The target is a polyhydroxyalkanoic acid system protein from Planctomycetia.

Target sequence: MPTLSFAVDHTLSQDEVISRLKNESDVLRGALDSHVQGVEEVWQDHELQFRFTAFGMAVKGELRVEPTEVRTTAVVPLAAMLFKGTIEEKVRSRLVELLKP

Starting binder sequence: NEEEEEEEEKEALSKAIDRLIFILLLAMIGILYIIMKRLEKAGFSEEEIIKILEKVKKPLEKELKEVEELMKKIAN

Co-folded model of the target and the binder:
Amino acid sequence: MPTLSFAVDHTLSQDEVISRLKNESDVLRGALDSHVQGVEEVWQDHELQFRFTAFGMAVKGELRVEPTEVRTTAVVPLAAMLFKGTIEEKVRSRLVELLKP
Amino acid sequence: NEEEEEEEEKEALSKAIDRLIFILLLAMIGILYIIMKRLEKAGFSEEEIIKILEKVKKPLEKELKEVEELMKKIAN
């Protein structure tokens, strides 16, 4: 299955990044409501293992909060890869905004 | 202070618009996923499926960009 990978720089503490990511996850889950199911999020230190089903699509992956960047890898269906550029643009933009000092 | 409140309202609206656009993108991808699964069940090859999905994707991306531009214009 195809994979999306990207990284976003930050100047925050790793704990602050994690706090913001958890809050944004809660907001998105609320906004997506029943369109997101089976959400599993497991944090171990500064790494998140996640999986969920959105609009019938199974997504899983990992995110690691490093001292100066956030790295993400997600396994997605082929249909999502057709939007690869747009997904990367929108996700990066949201992360950049979320992680402003 | 009225200026401070107005700026806070514009920022909140901008953030809400960005969130909505992201949700619309996810919904559009979901539509392509449904189509992909139905084509797979019908026996189409991966190459055929990609061609069909690209044809559906193009107008959807255009509409998403137009909606995004309109909503940002309204927010300003």

Every structure and binding outcome described here comes from prediction, not from measurement.

## Mutant 1: Leu32Tyr and Lys57Arg

With Leu32Tyr and Lys57Arg in the binder, predicted binding is about the same, and neither replacement is kept. Tyr32, in the first helix, lies against target Phe83 as leucine did. Arg57, in the second, still rests on target Leu82 and Phe83 but lacks the lysine's hydrogen bond to the Leu82 backbone. Binder Leu25 also loses contact with target Phe83.

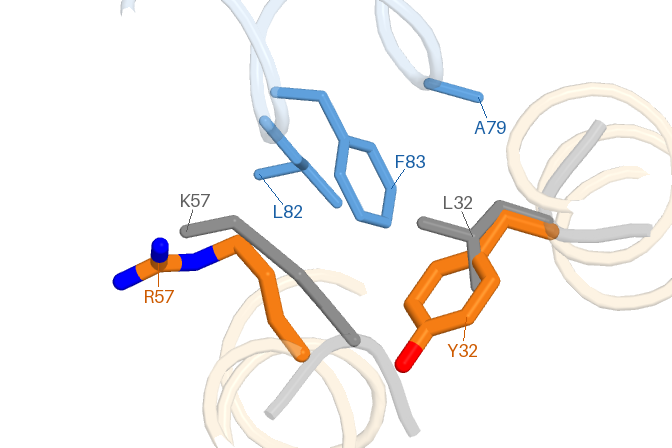
Lys57Arg and Leu32Tyr beside target Ala79, Leu82 and Phe83, with old side chains in gray, new ones in orange and target residues in blue. Only one of the repeated predictions is pictured each time, with dashes for its possible hydrogen bonds; the discussion ignores those that don't recur across predictions.

## Mutant 2: Gly30Val and Glu68Trp

The mutant carrying Gly30Val and Glu68Trp is expected to be a weaker binder, and it has no reliably predicted position on the target. Binder Gly30 had only grazed target Phe55 and Met57, while Glu68 formed a salt bridge with target Lys90. Valine may crowd the first site, and tryptophan cannot supply the charge for the second, but their effects cannot be separated here.

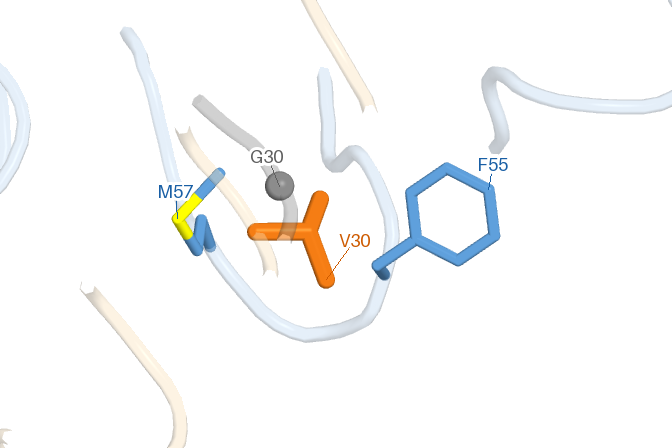
Gly30Val with target Phe55 and Met57.

## Mutant 3: Gly30Ile

Gly30Ile alone is expected to hurt, and again the binder cannot be placed with confidence. Both branched side chains tried here accompany weaker predictions, which suggests that glycine lets the first helix approach target Phe55 and Met57 closely. A position with little contact does not necessarily have room to spare.

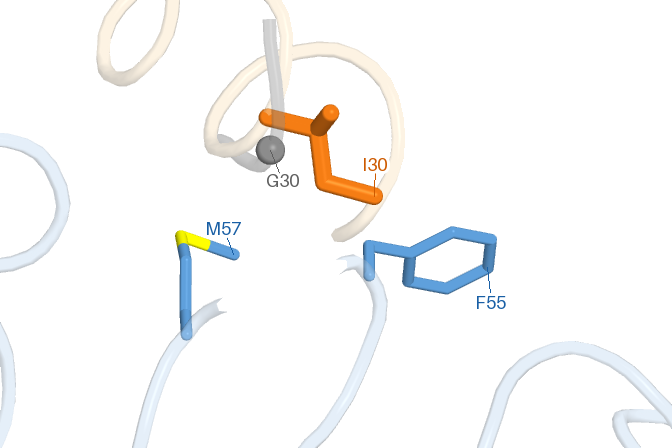
Gly30Ile with target Phe55 and Met57.

## Mutant 4: Ala27Ser

Ala27Ser leaves the modelled interaction essentially unchanged and is not kept. Alanine sat against target Phe55, which the more polar serine only brushes. Elsewhere, binder Tyr33 gains a hydrogen bond to the backbone of target Gly56, binder Leu32 reaches target Leu82, and binder Phe22 exchanges target Val91 for target Leu32. These shifts bring no net benefit.

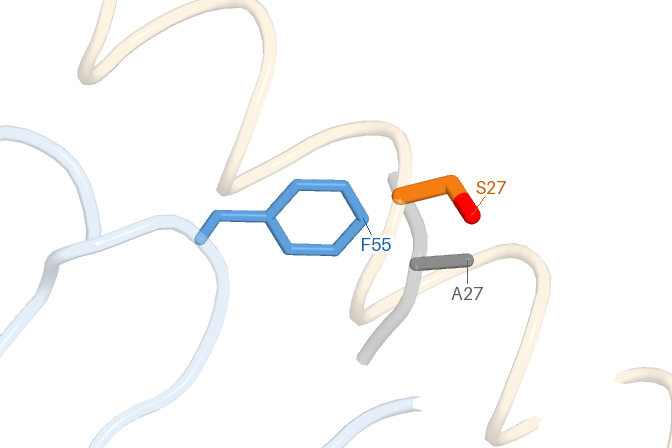
Ala27Ser with target Phe55.

## Mutant 5: Ile21Leu and Met36Leu

Predicted binding is weaker with Ile21Leu and Met36Leu, and the arrangement of the complex becomes uncertain. Binder Ile21 had only marginal contact with target Lys90, whereas Met36 lay against target Leu78 and Ala79. Leucine may fit that patch less well than the longer, flexible methionine, though either replacement could be responsible.

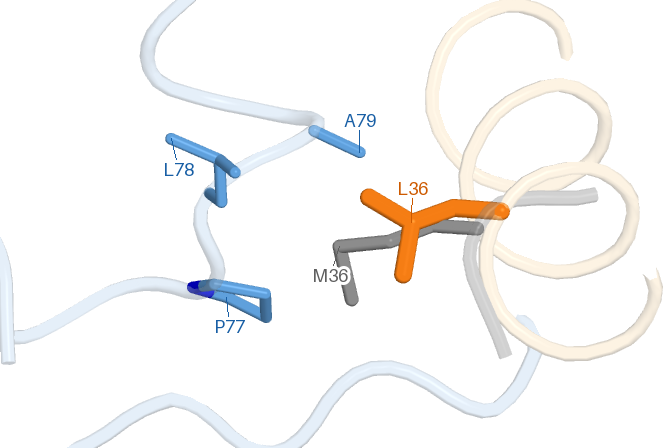
Met36Leu with target Pro77, Leu78 and Ala79.

## Mutant 6: Ile23Leu and Glu61Asp

Together, Ile23Leu and Glu61Asp make little difference to predicted binding, so the starting design stays. Binder Leu23 holds the contact with target Leu32 but gives up target Ala31. The shorter Asp61 loses the glutamate's hydrogen bond to target Thr86 and scarcely reaches target Phe83. The contacts do not explain why these losses cost so little.

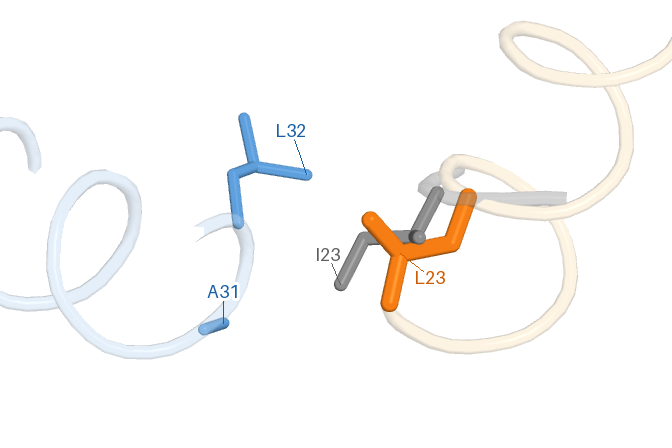
Ile23Leu with target Ala31 and Leu32.

## Mutant 7: Arg19Ile

With Arg19Ile, the modelled interaction gets stronger, and this mutant becomes the best design so far. The arginine, in the binder's first helix, lay on target Val27 and Leu28 with its positive charge close to target Arg94. Isoleucine meets target Leu28 and Ala31, probably suiting this nonpolar surface while removing a repulsion.

New salt bridges also join binder Asp18 to target Arg94 and binder Lys15 to target Glu24. The gain comes even though Lys15 now sits near the like-charged Arg94, and binder Leu25 and Leu26 lose contact with target Lys90 and Leu32, respectively.

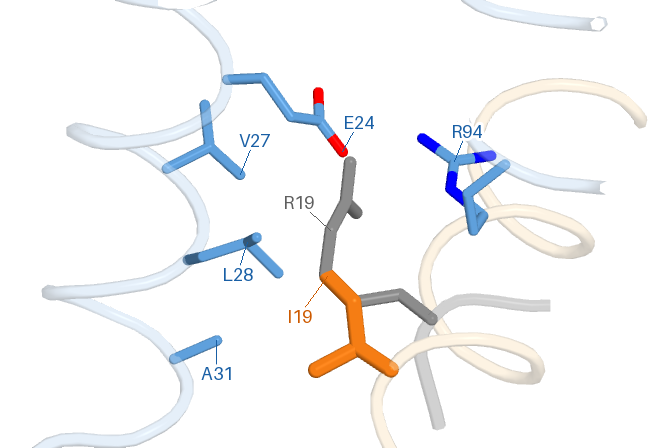
Arg19Ile with target Glu24, Val27, Leu28, Ala31 and Arg94.

## Mutant 8: Leu26Tyr and Glu54Met

Adding Leu26Tyr and Glu54Met gives a mutant expected to be a much weaker binder, with no dependable model of the complex. Binder Leu26 had rested on target Phe55, and Glu54 on target Leu82. Tyrosine's larger ring and hydroxyl may be hard to accommodate at a nonpolar site, but the methionine could also contribute. Both replacements are dropped.

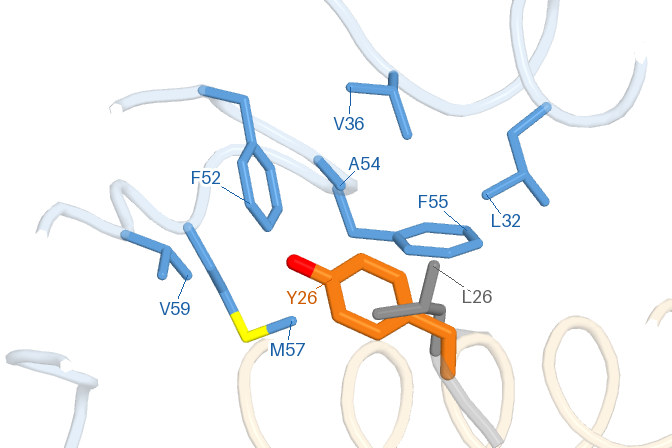
Leu26Tyr with target Leu32, Val36, Phe52, Ala54, Phe55, Met57 and Val59.

## Mutant 9: Lys15Asn and Glu46Trp

The pair Lys15Asn and Glu46Trp is expected to hurt greatly, and no trustworthy binding position emerges. Binder Lys15 had touched target Arg94 and paired with target Glu24, a salt bridge that neutral asparagine cannot make. Binder Glu46 had only skimmed target Leu78, where tryptophan would add considerable bulk. Neither replacement can be blamed alone.

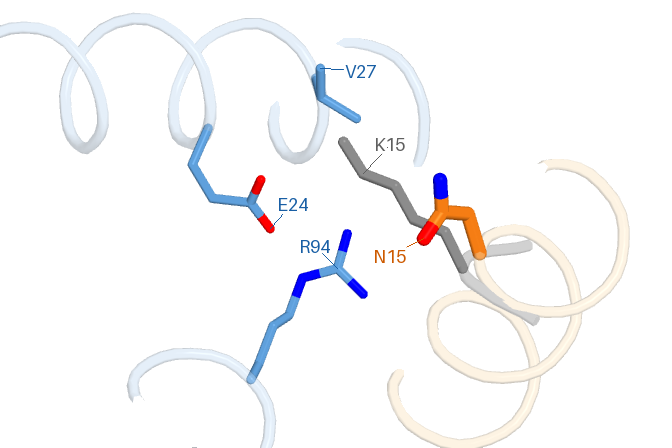
Lys15Asn with target Glu24, Val27 and Arg94.

## Mutant 10: Glu68Ile

Glu68Ile makes predicted binding weaker and is discarded. The glutamate, in the binder's second helix, formed a salt bridge with target Lys90, whereas isoleucine makes no lasting contact. Binder Lys15 also loses its bridge to target Glu24 and its proximity to target Arg94. Together with the earlier tryptophan mutant, this suggests that the negative charge at position 68 matters.

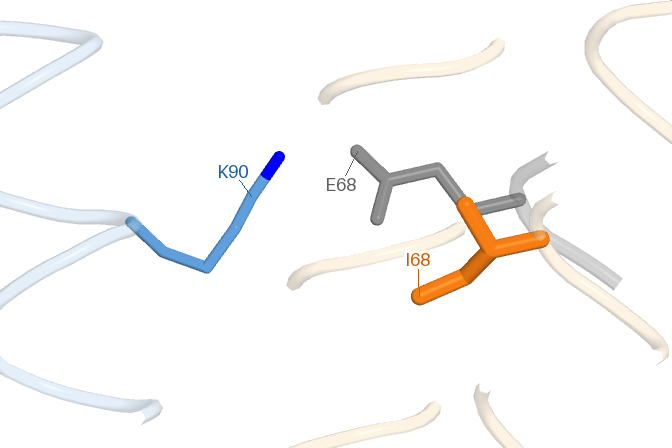
Glu68Ile with target Lys90.

## Mutant 11: Ile29Val

The modelled interaction holds roughly steady with Ile29Val, which is not adopted. Binder Ile29 nestles among target Met57, Ala80, Phe83 and Ile87. Valine, smaller by a methylene group, no longer reaches Ile87 but retains the rest, apparently enough to serve this hydrophobic site.

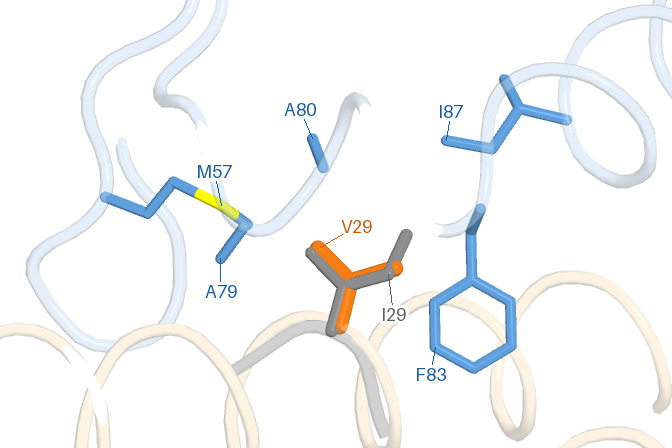
Ile29Val with target Met57, Ala79, Ala80, Phe83 and Ile87.

## Mutant 12: Met36Lys

Predicted binding is far weaker with Met36Lys, and the binder's placement becomes unreliable. In the best design so far, Met36 lies against target Leu78. Lysine is similarly long and flexible, but brings a charge to a nonpolar patch. Since the earlier mutant containing Leu36 also fared poorly, this site may select for shape as well as hydrophobicity.

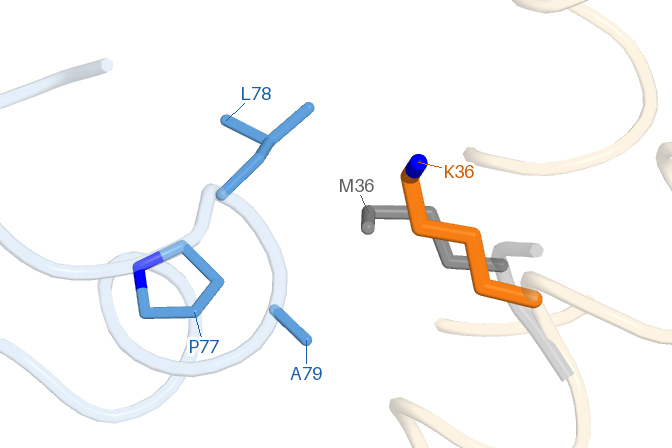
Met36Lys with target Pro77, Leu78 and Ala79.

## Mutant 13: Lys57Arg

On its own, Lys57Arg is expected to help, and it joins Arg19Ile in the best design so far. Arginine keeps the contacts with target Leu82 and Phe83 but loses the hydrogen bond to the Leu82 backbone, so the contacts alone do not explain the gain. Its broad guanidinium group may cover this surface better. The same replacement brought no gain in the first mutant, where Tyr32 accompanied it and Ile19 was absent.

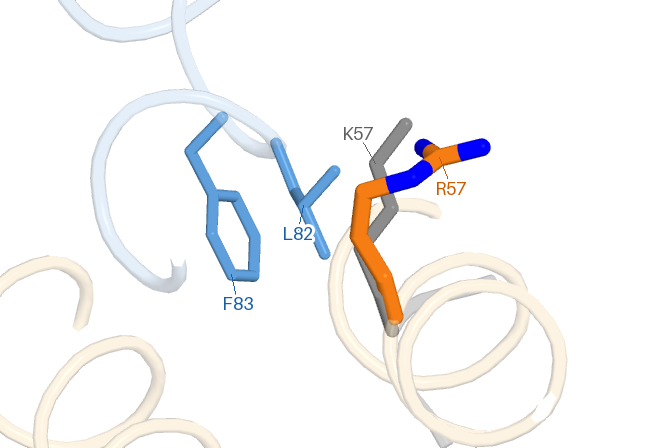
Lys57Arg with target Leu82 and Phe83.

## Mutant 14: Ile29Val

Ile29Val, now made alongside Arg57, again leaves predicted binding about level and is set aside. Valine still touches target Met57, Ala80 and Phe83 and falls short of Ile87. Binder Ile19 and Ile23 also lose contact with target Ala31 and His35, respectively. The modest shortening seems tolerated in both backgrounds.

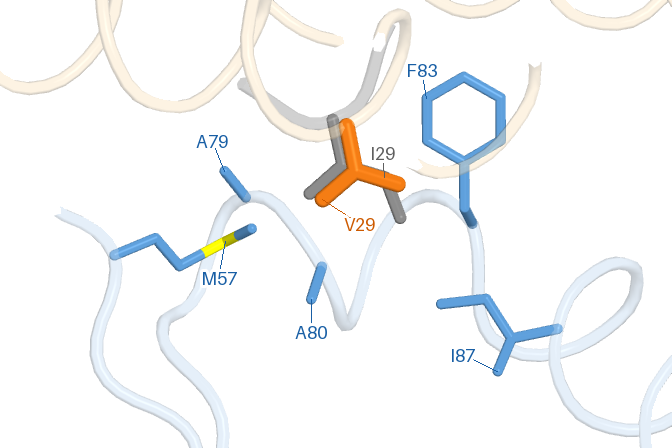
Ile29Val with target Met57, Ala79, Ala80, Phe83 and Ile87.

## Mutant 15: Ala27Arg and Glu61Gln

The mutant with Ala27Arg and Glu61Gln is expected to be a stronger binder, and both replacements enter the best design so far. Binder Arg27 lies against target Phe55, as alanine did. Gln61 preserves the glutamate's contact with target Phe83 and hydrogen bond to target Thr86. Arginine can interact favorably with an aromatic ring, and a neutral amide may sit more easily beside one than a carboxylate does. With the partners unchanged and neither replacement tested alone, the source of the gain stays uncertain.

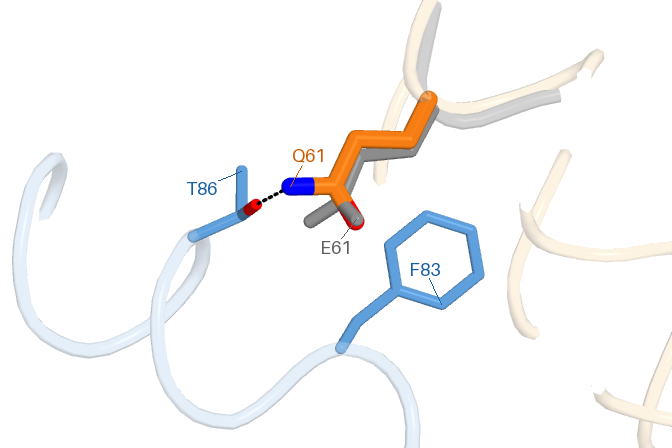
Glu61Gln with target Phe83 and Thr86.

## Mutant 16: Tyr33His

With Tyr33His, the modelled interaction gets weaker, so tyrosine stays. Binder Tyr33 touches target Gly56, Met57, Pro77 and Ala79 and hydrogen-bonds to the Gly56 backbone. The smaller histidine retains only Met57 and Pro77, suggesting that tyrosine's reach and hydroxyl are useful here.

Binder Leu26, Met28 and Leu32 also part from target Ala54, Phe83 and Leu82, respectively. New contacts from binder Ile29 to target Ala79 and binder Glu54 to target Leu82 evidently do not compensate.

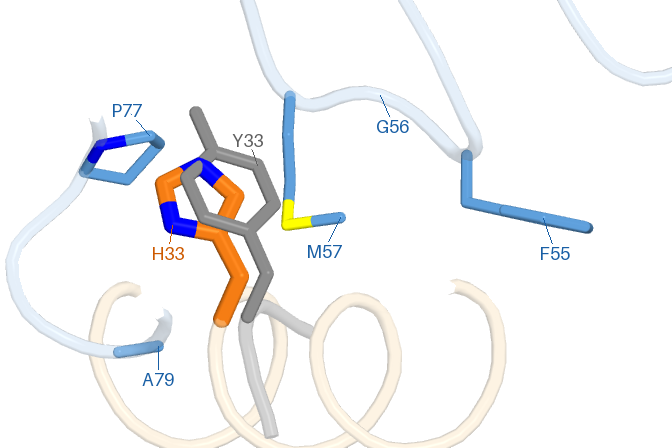
Tyr33His with target Phe55, Gly56, Met57, Pro77 and Ala79.

## Mutant 17: Asp18Gln

Asp18Gln is expected neither to help nor to hurt appreciably, and it is not kept. The aspartate's salt bridge with target Arg94 becomes a hydrogen bond from glutamine, so a neutral polar partner may suffice. Binder Arg27 and Tyr33 pick up target His35 and Phe55, while binder Ile19 and Leu26 let go of target Ala31 and Phe55, respectively.

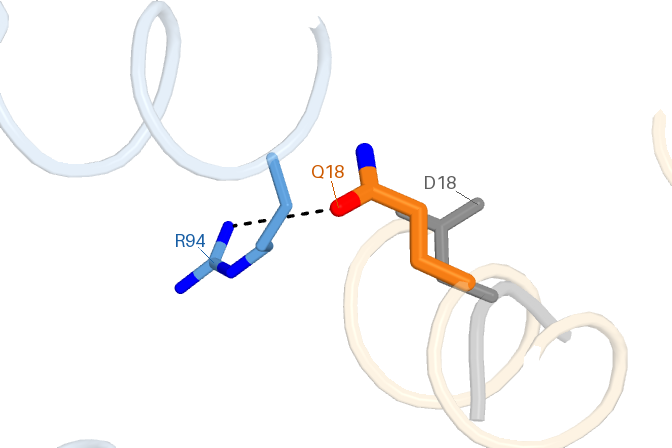
Asp18Gln with target Arg94.

## Mutant 18: Ala16Pro and Tyr33His

Combining Ala16Pro with Tyr33His makes predicted binding much weaker, and both are rejected. His33 again keeps only target Met57 and Pro77, with the same neighboring losses as before. Binder position 16 makes no persistent target contact as either alanine or proline, yet the decline exceeds that from Tyr33His alone. Proline lacks the backbone amide hydrogen that a helix needs, so it probably disturbs the helix carrying much of the interface.

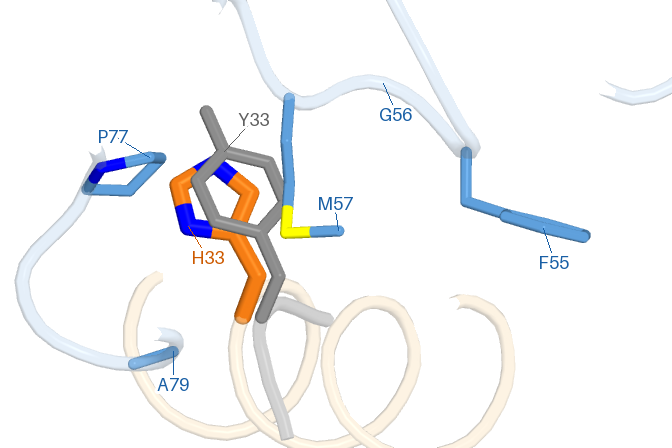
Tyr33His with target Phe55, Gly56, Met57, Pro77 and Ala79.

## What the target wants from a binder

The best design overall is mutant 15, which carries Arg19Ile, Ala27Arg, Lys57Arg and Glu61Gln. Its interface is modelled with confidence, and it is expected to be a far stronger binder than the starting design.

Final binder sequence: NEEEEEEEEKEALSKAIDILIFILLLRMIGILYIIMKRLEKAGFSEEEIIKILEKVRKPLQKELKEVEELMKKIAN

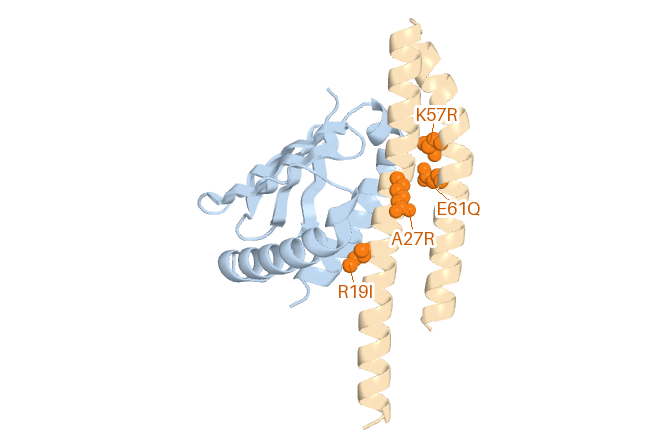
The final complex, with the target in pale blue, the binder in pale orange and side chains that differ from the start as orange spheres.

The predictions favor a largely hydrophobic face on the binder's first helix. Ile19, Phe22 and Ile23 meet the target's helical surface around Ala31, Leu32 and Val91. Binder Leu25, Met28, Ile29 and Leu32 gather around target Phe83, with valine acceptable at position 29. Binder Leu26 and Arg27 lie on target Phe55, and the models prefer glycine at 30, tyrosine at 33 to reach the target Gly56 backbone, and methionine at 36 beside target Leu78.

On the second helix, binder Ile50 and Leu53 cover target Leu78 and Leu82. The predictions favor arginine at 57 and, at least alongside Arg27, glutamine at 61 near target Thr86. Polar partners complete the interface: binder Glu68 for target Lys90, aspartate or glutamine at 18 for target Arg94, and, less certainly, Lys15 for target Glu24.

The predictions argue against positive charge at binder positions 19 and 36, branched side chains at 30, histidine at 33, a hydrophobic residue at 68 and proline at 16. Tyrosine at 26 and tryptophan at 46 are also suspect, although each was tried only with another replacement.